# A two-helix minibinder against a transcriptional repressor

A phenylalanine juts from a strand of this target, a transcriptional repressor from Actinomycetota, its aromatic ring surrounded by charged neighbours. From there the site stretches across to helices bearing a tyrosine and several arginines.

Target sequence: MADPRGDIPELDTIVALRLRQVGQRLTPRRRSLLQILRSAIRPLTIHEILDRGSELAMSSAYRNLTVLEHAGVVNRVITKEDFGRYELAEELTEHHHHLVCSSCGLVRDLLPDVDAERLLNVAMRRAIEQGFAPATHRLDIVGLCADCAAREPA

Starting binder, 63 residues: SMTTEEKIQEVEQEMQDARKAIPDIIKEMGGSDDPEGILAIKNLIEQHEQYQKIYAELLEELQ

Modelled complex:
């Protein structure tokens, strides 16, 4: 059953439309990859994806992730700090907000809060009043995860 | 956080994965002009080149 936070069949519909724009379809394998990425609390490496989707050959995963990336459905980041991780594009999730540990680099989704959403919408409207045409926003809360906080001197 | 040596091992794995996946995609294409396969190969080659640059940077950091 879909989460009341809006992760219902609507996501599949949006994804199918984006795929169609690049001549592609939402196949069962692509849906499986999206379900794995949607359920993850952080961006996943190719190996983490494969561990969660036991039916996919590595070549098949690369092919389908490539299509999803070109359709703008999935983002891929390659840096010294975050090798080859995949996540849903931010505009396709309810969770544009992250907790980032400044010590160990843990990234976790910030749980949704109706009051926080209202405040962010006010900020978006104020940006419009200043002449911006905002399409999206991001919010990263930077601090220490529980494990790192427990290691800090009092 | 990962040590430079651990990062090097992960980059080596990513480069190896790309090298293994490309021949498998070519075999799956079976000589056809499969647009999905061609795109995936192109992206894997570009990805491998990016990892080679990261790999070189990590090796310099180790020294």

The binder lays two helices across the site, from the target's Phe83 and Lys80 at one end to its Tyr62 and Arg63 at the other. Each variant is built on the best design so far, the current lead, and compared with it. Every structure here is a computer model, and every effect on binding is predicted from those models rather than measured.

Variant 1. The binder's aspartate 24, which grazes the target's Ser59 from the first helix, changes to glutamate. Predicted binding is essentially unaffected, and the starting design remains the lead. The variant cannot be placed reliably on the target, so what the longer side chain reaches is unknown.

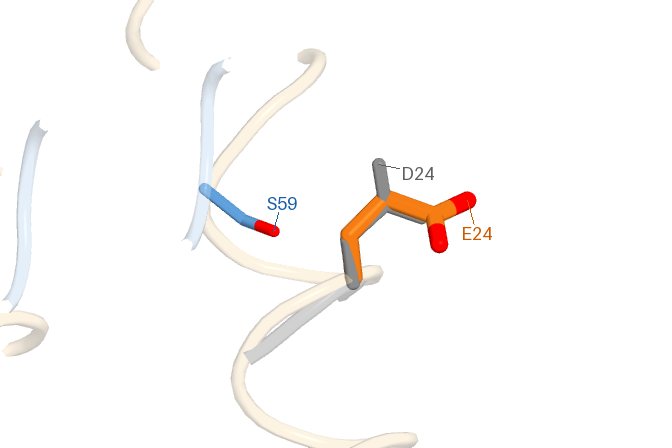
Aspartate 24 to glutamate beside Ser59, with the old side chain in gray, the new one in orange and the target's residue in blue. Here and below, any dashes link polar atoms that lie close in one sampled model; some don't hold up in repeat predictions, and the text doesn't count them.

Variant 2. Leucine 58 to glycine removes a second-helix side chain that rests against the target's Lys80 and Phe83. In the models the change seems to hurt, and it is dropped. No dependable pose emerges, but glycine probably costs both nonpolar contact and helix stability.

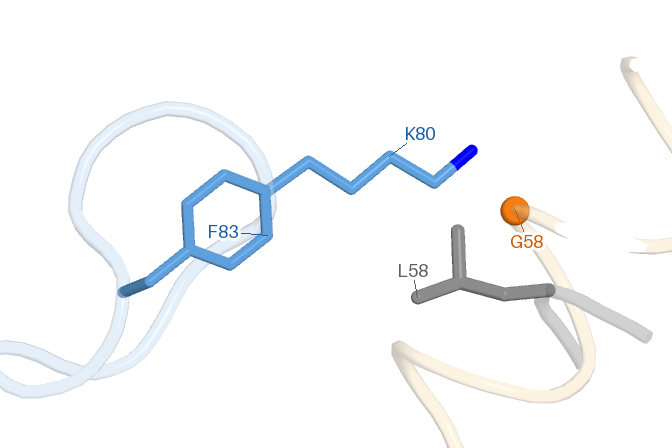
Leucine 58 to glycine, with the target's Lys80 and Phe83.

Variant 3. Asparagine 43, lying against the target's Thr66 from the second helix, becomes leucine. Against the current lead, this is predicted to leave binding much the same, so asparagine stays. The placement is too uncertain to show how leucine sits.

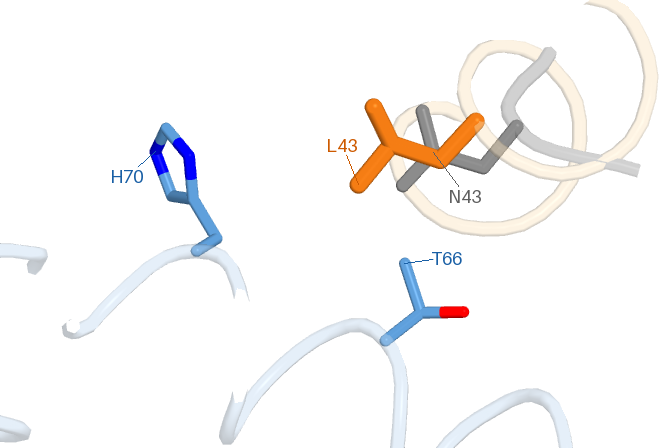
Asparagine 43 to leucine, near the target's Thr66 and His70.

Variant 4. Alanine 21, a first-helix contact for the target's Tyr62, becomes asparagine. Computed binding holds about level, and alanine is retained. Asn21 keeps Tyr62, reaches the target's Met58 and Ser59, and hydrogen bonds to the Ser59 backbone. The cost of stripping water from the amide may cancel those gains.

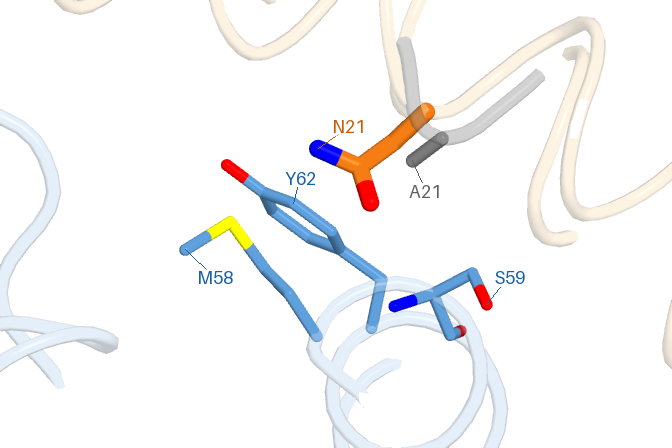
Alanine 21 to asparagine, with the target's Met58, Ser59 and Tyr62.

Variant 5. Glutamine 13 to asparagine shortens a first-helix side chain that only brushes the target's His47. The change seems to do nothing to predicted binding and is set aside. Asn13 makes no lasting contact with the target, suggesting that there is little here to lose.

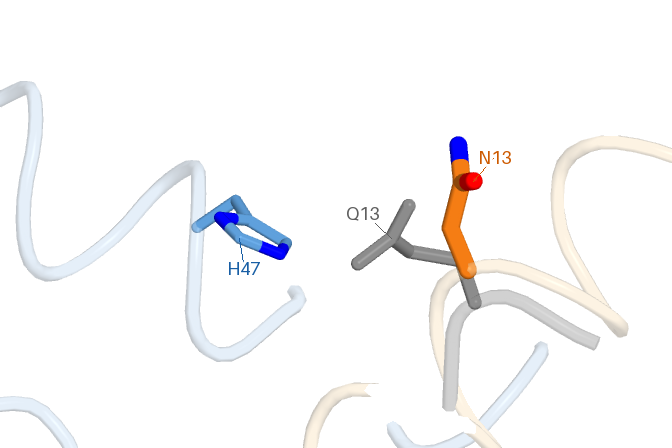
Glutamine 13 to asparagine, near the target's His47.

Variant 6. Two first-helix changes come together: aspartate 17 to valine and glutamate 28 to tryptophan. Asp17 hydrogen bonds to the target's His47 and touches Met58, while Glu28 hydrogen bonds to its Ser59 and forms a salt bridge with Arg63. The variant is predicted to bind about as well as the current lead, which stands. Without a trustworthy pose, the contacts cannot explain why giving up these polar groups makes so little difference.

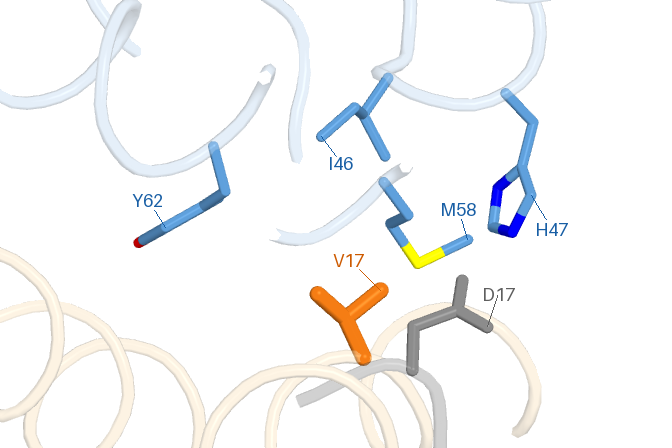
Aspartate 17 to valine, with the target's Ile46, His47, Met58 and Tyr62.

Variant 7. Aspartate 17, the partner of the target's His47 and Met58, now changes alone to phenylalanine. Modelled binding hardly moves, so aspartate stays. The ring contacts the target's Ile46, His47 and Met58, and the binder's Tyr51 gains a hydrogen bond to the backbone of target Phe83. These additions may simply offset the lost hydrogen bond to His47.

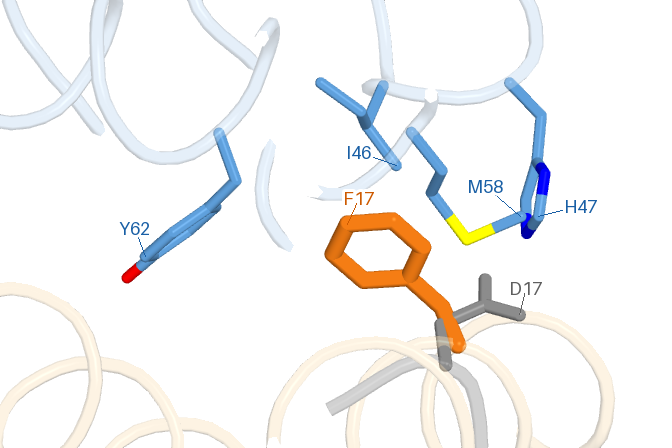
Aspartate 17 to phenylalanine, with the target's Ile46, His47, Met58 and Tyr62.

Variant 8. Alanine 40, tucked against the target's Arg63 and Thr66 from the second helix, becomes tyrosine. The change appears to weaken predicted binding and is discarded. The models settle on no clear arrangement, but a large ring plausibly cannot fit where a methyl group already meets the target.

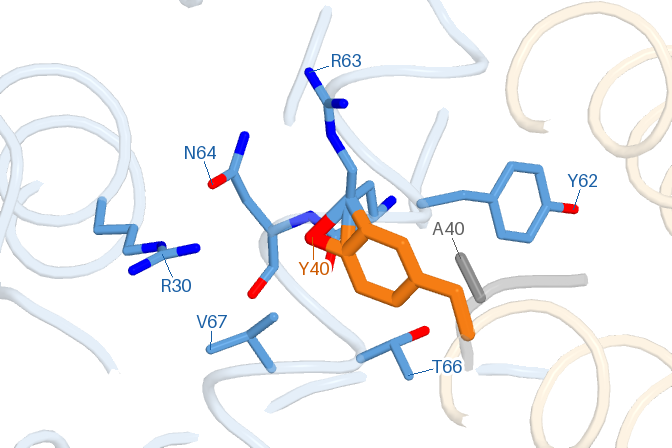
Alanine 40 to tyrosine, among target residues including Tyr62, Arg63, Thr66 and Val67.

Variant 9. Leucine 39 to threonine puts a smaller, more polar residue where the second helix meets the target's Thr66 and His70. Compared with the current lead, binding is expected to be about unchanged, and leucine remains. The variant's pose is uncertain, leaving this tolerance unexplained.

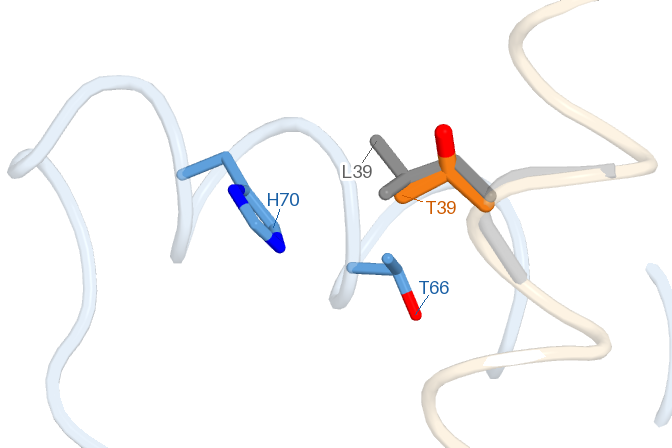
Leucine 39 to threonine, with the variant laid onto the earlier design's pose beside the target's Thr66 and His70.

Variant 10. Glutamine 47, on the second helix, becomes methionine. The glutamine hydrogen bonds to the target's Arg76 and touches Ile78. Predicted binding improves, and this variant becomes the current lead. Met47 lies along Arg76, while the binder's Ile54 loses its contact with Ile78. A flexible nonpolar chain may suit the arginine's hydrocarbon stem better than an amide whose hydrogen bond competes with water.

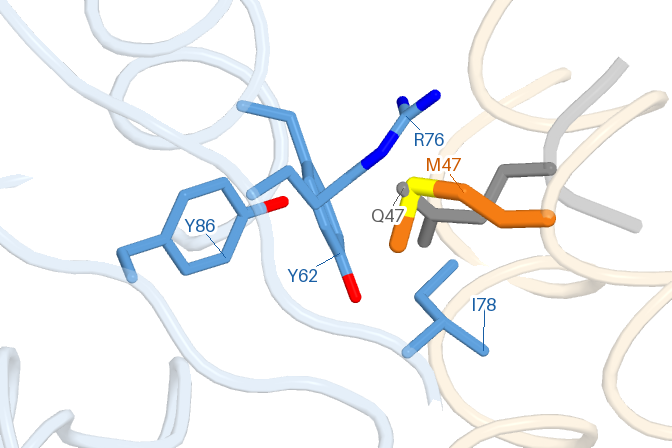
Glutamine 47 to methionine, with the target's Tyr62, Arg76, Ile78 and Tyr86.

Variant 11. Glutamate 10 to arginine is paired with isoleucine 54 to leucine, one on each helix. In the current lead, Glu10 touches the target's Phe83 and forms a salt bridge with Arg85, while Ile54 sits against its Lys80 and Phe83. The pair seems to help predicted binding greatly, and both changes are carried forward.

Arg10 lies against Phe83 and hydrogen bonds to its backbone, despite approaching the like charge of Arg85. Leu54 keeps the same partners as isoleucine. Elsewhere, the binder's Met2 reaches Phe83 and its Asn43 gains a hydrogen bond to the target's Glu69. The backbone bond and leucine's greater preference for helices could both contribute, but this variant cannot separate them.

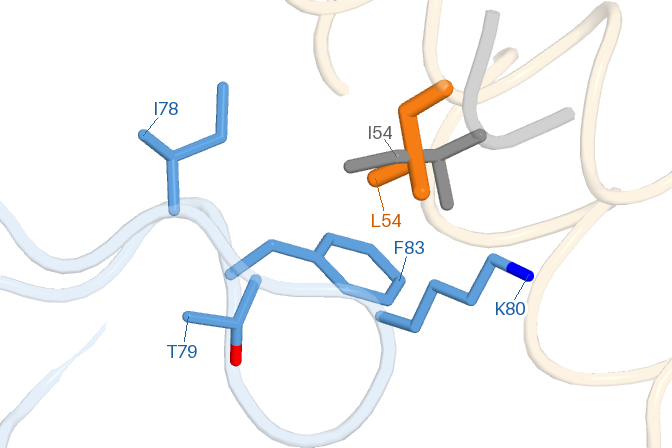
Isoleucine 54 to leucine, with the target's Ile78, Thr79, Lys80 and Phe83.

Variant 12. Methionine 47 to isoleucine comes with glutamate 61 to tryptophan, near the end of the second helix. Met47 rests on the target's Arg76, and Glu61 forms a salt bridge with its Lys80. Against the current lead, the result is predicted to be a far poorer binder, and neither change is kept. Ile47 still meets Arg76, but Trp61 only skims Lys80, and the binder's Lys7 loses a salt bridge to the target's Glu81. Lost charge pairing is a likely cause, though the branched isoleucine may share the blame.

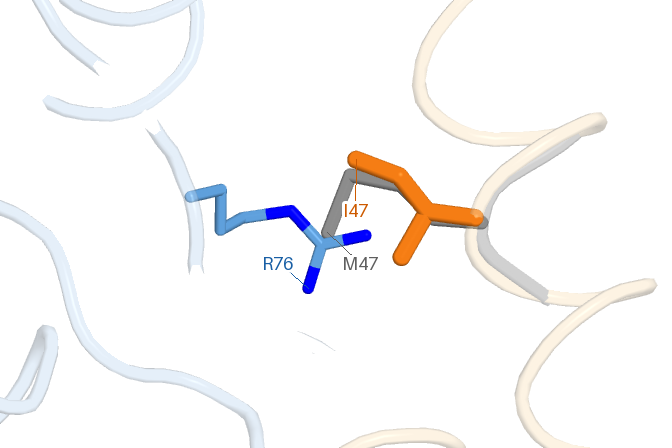
Methionine 47 to isoleucine beside the target's Arg76, with the old binder laid onto the new pose.

Variant 13. Alanine 18, which scarcely reaches the target's Tyr62 from the first helix, becomes leucine. Computed binding improves, making this the current lead. Leu18 settles against Tyr62, probably filling space beside the ring that alanine leaves open.

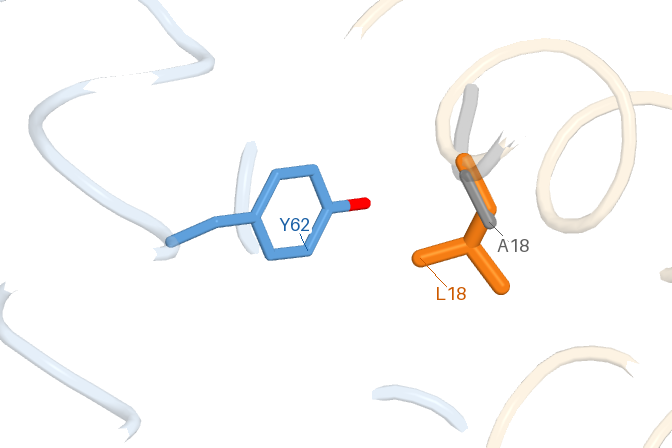
Alanine 18 to leucine beside the target's Tyr62, with the old binder laid onto the new pose.

Variant 14. Arginine 10, which touches the target's Phe83 and hydrogen bonds to its backbone close to Arg85, becomes glutamine. By prediction the change seems to hurt, so arginine stays. Gln10 makes only glancing contact with the target's Asp82 and Phe83. Farther off, the target's Arg63 trades the binder's Ile25 for closer contact with Glu36, and the binder's Ala21 picks up Ser59. Arginine's hold on Phe83 appears to outweigh any repulsion from Arg85.

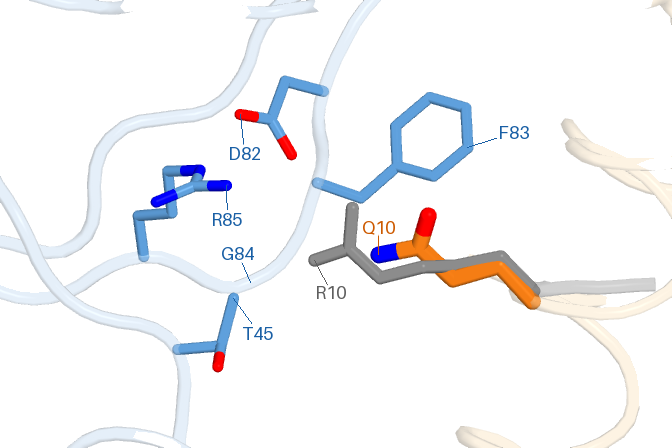
Arginine 10 to glutamine, among target residues including Asp82, Phe83 and Arg85.

Variant 15. Valine 11 to tryptophan is combined with leucine 54 to lysine. The original residues meet the target's Phe83 from different helices, and Leu54 also touches its Lys80. Binding is predicted to fall far below the current lead's, and the pair is rejected.

Trp11 still contacts Phe83, but Lys54 leaves it and merely grazes the target's Ile78, Thr79 and Lys80. The binder's Arg10 loses its backbone hydrogen bond, and the target's Arg63 again shifts from Ile25 toward Glu36. Tryptophan may crowd the site, and lysine may be repelled by Lys80, though neither is tested alone.

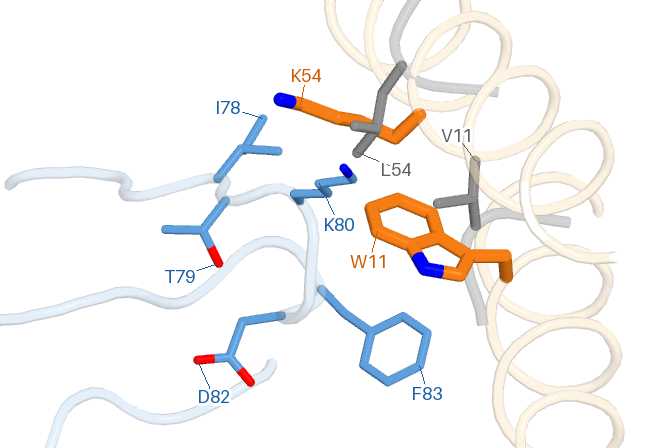
Leucine 54 to lysine and valine 11 to tryptophan, with target residues including Ile78, Lys80 and Phe83.

Variant 16. Glutamate 36, early in the second helix, becomes valine. The glutamate forms salt bridges with the target's Arg30 and Arg63 and touches Val67. Predicted binding is largely unaffected, and the current lead stands. Val36 keeps only Val67, and the binder's Asp34 also loses its salt bridge to Arg63. These charge pairs may be too exposed to water to add much.

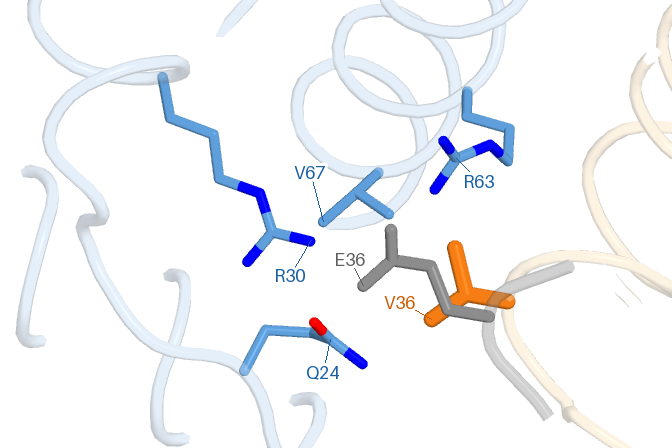
Glutamate 36 to valine, with the target's Gln24, Arg30, Arg63 and Val67.

The best design overall is variant 13, predicted to bind far better than the start. It carries glutamate 10 to arginine, alanine 18 to leucine, glutamine 47 to methionine and isoleucine 54 to leucine.

Final sequence: SMTTEEKIQRVEQEMQDLRKAIPDIIKEMGGSDDPEGILAIKNLIEMHEQYQKLYAELLEELQ

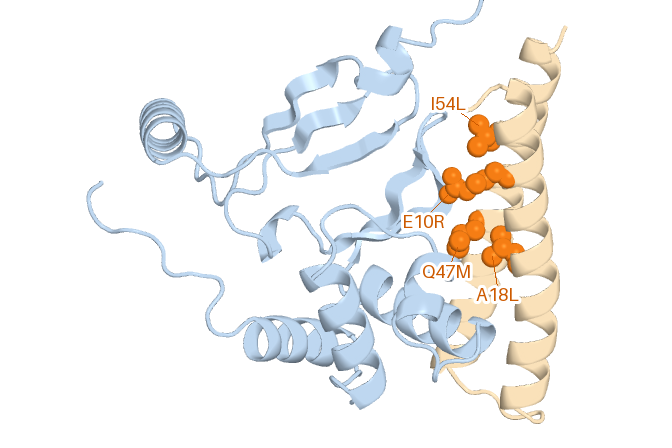
The final complex, with the target in pale blue, the binder in pale orange and side chains that differ from the start as orange spheres.

The predictions favor a binder that closely surrounds the target's Phe83. Arginine at binder position 10 reaches its backbone where glutamine falls short, while Val11, Tyr51 and Leu54 supply nonpolar contact. Along the rest of the site, the models prefer leucine to alanine at 18, against the target's Tyr62, and methionine to glutamine at 47, against its Arg76.

They also favor keeping position 40 small and avoiding glycine at 58, although Leu58 is not among the final design's contacts. Tryptophan at 11 with lysine at 54 is strongly disfavored, as is isoleucine at 47 with tryptophan at 61. Because those changes come in pairs, the cautious choice is to keep moderate nonpolar side chains at 11 and 54, methionine at 47, and an acid at 61 facing the target's Lys80.

The changes tried at binder positions 13, 17, 21, 24, 28, 36, 39 and 43 leave predicted binding about level, though several lack a reliable pose. On this target, the models seem to reward a close fit around Phe83, Tyr62 and Arg76 more than the sheer number of hydrogen bonds and salt bridges.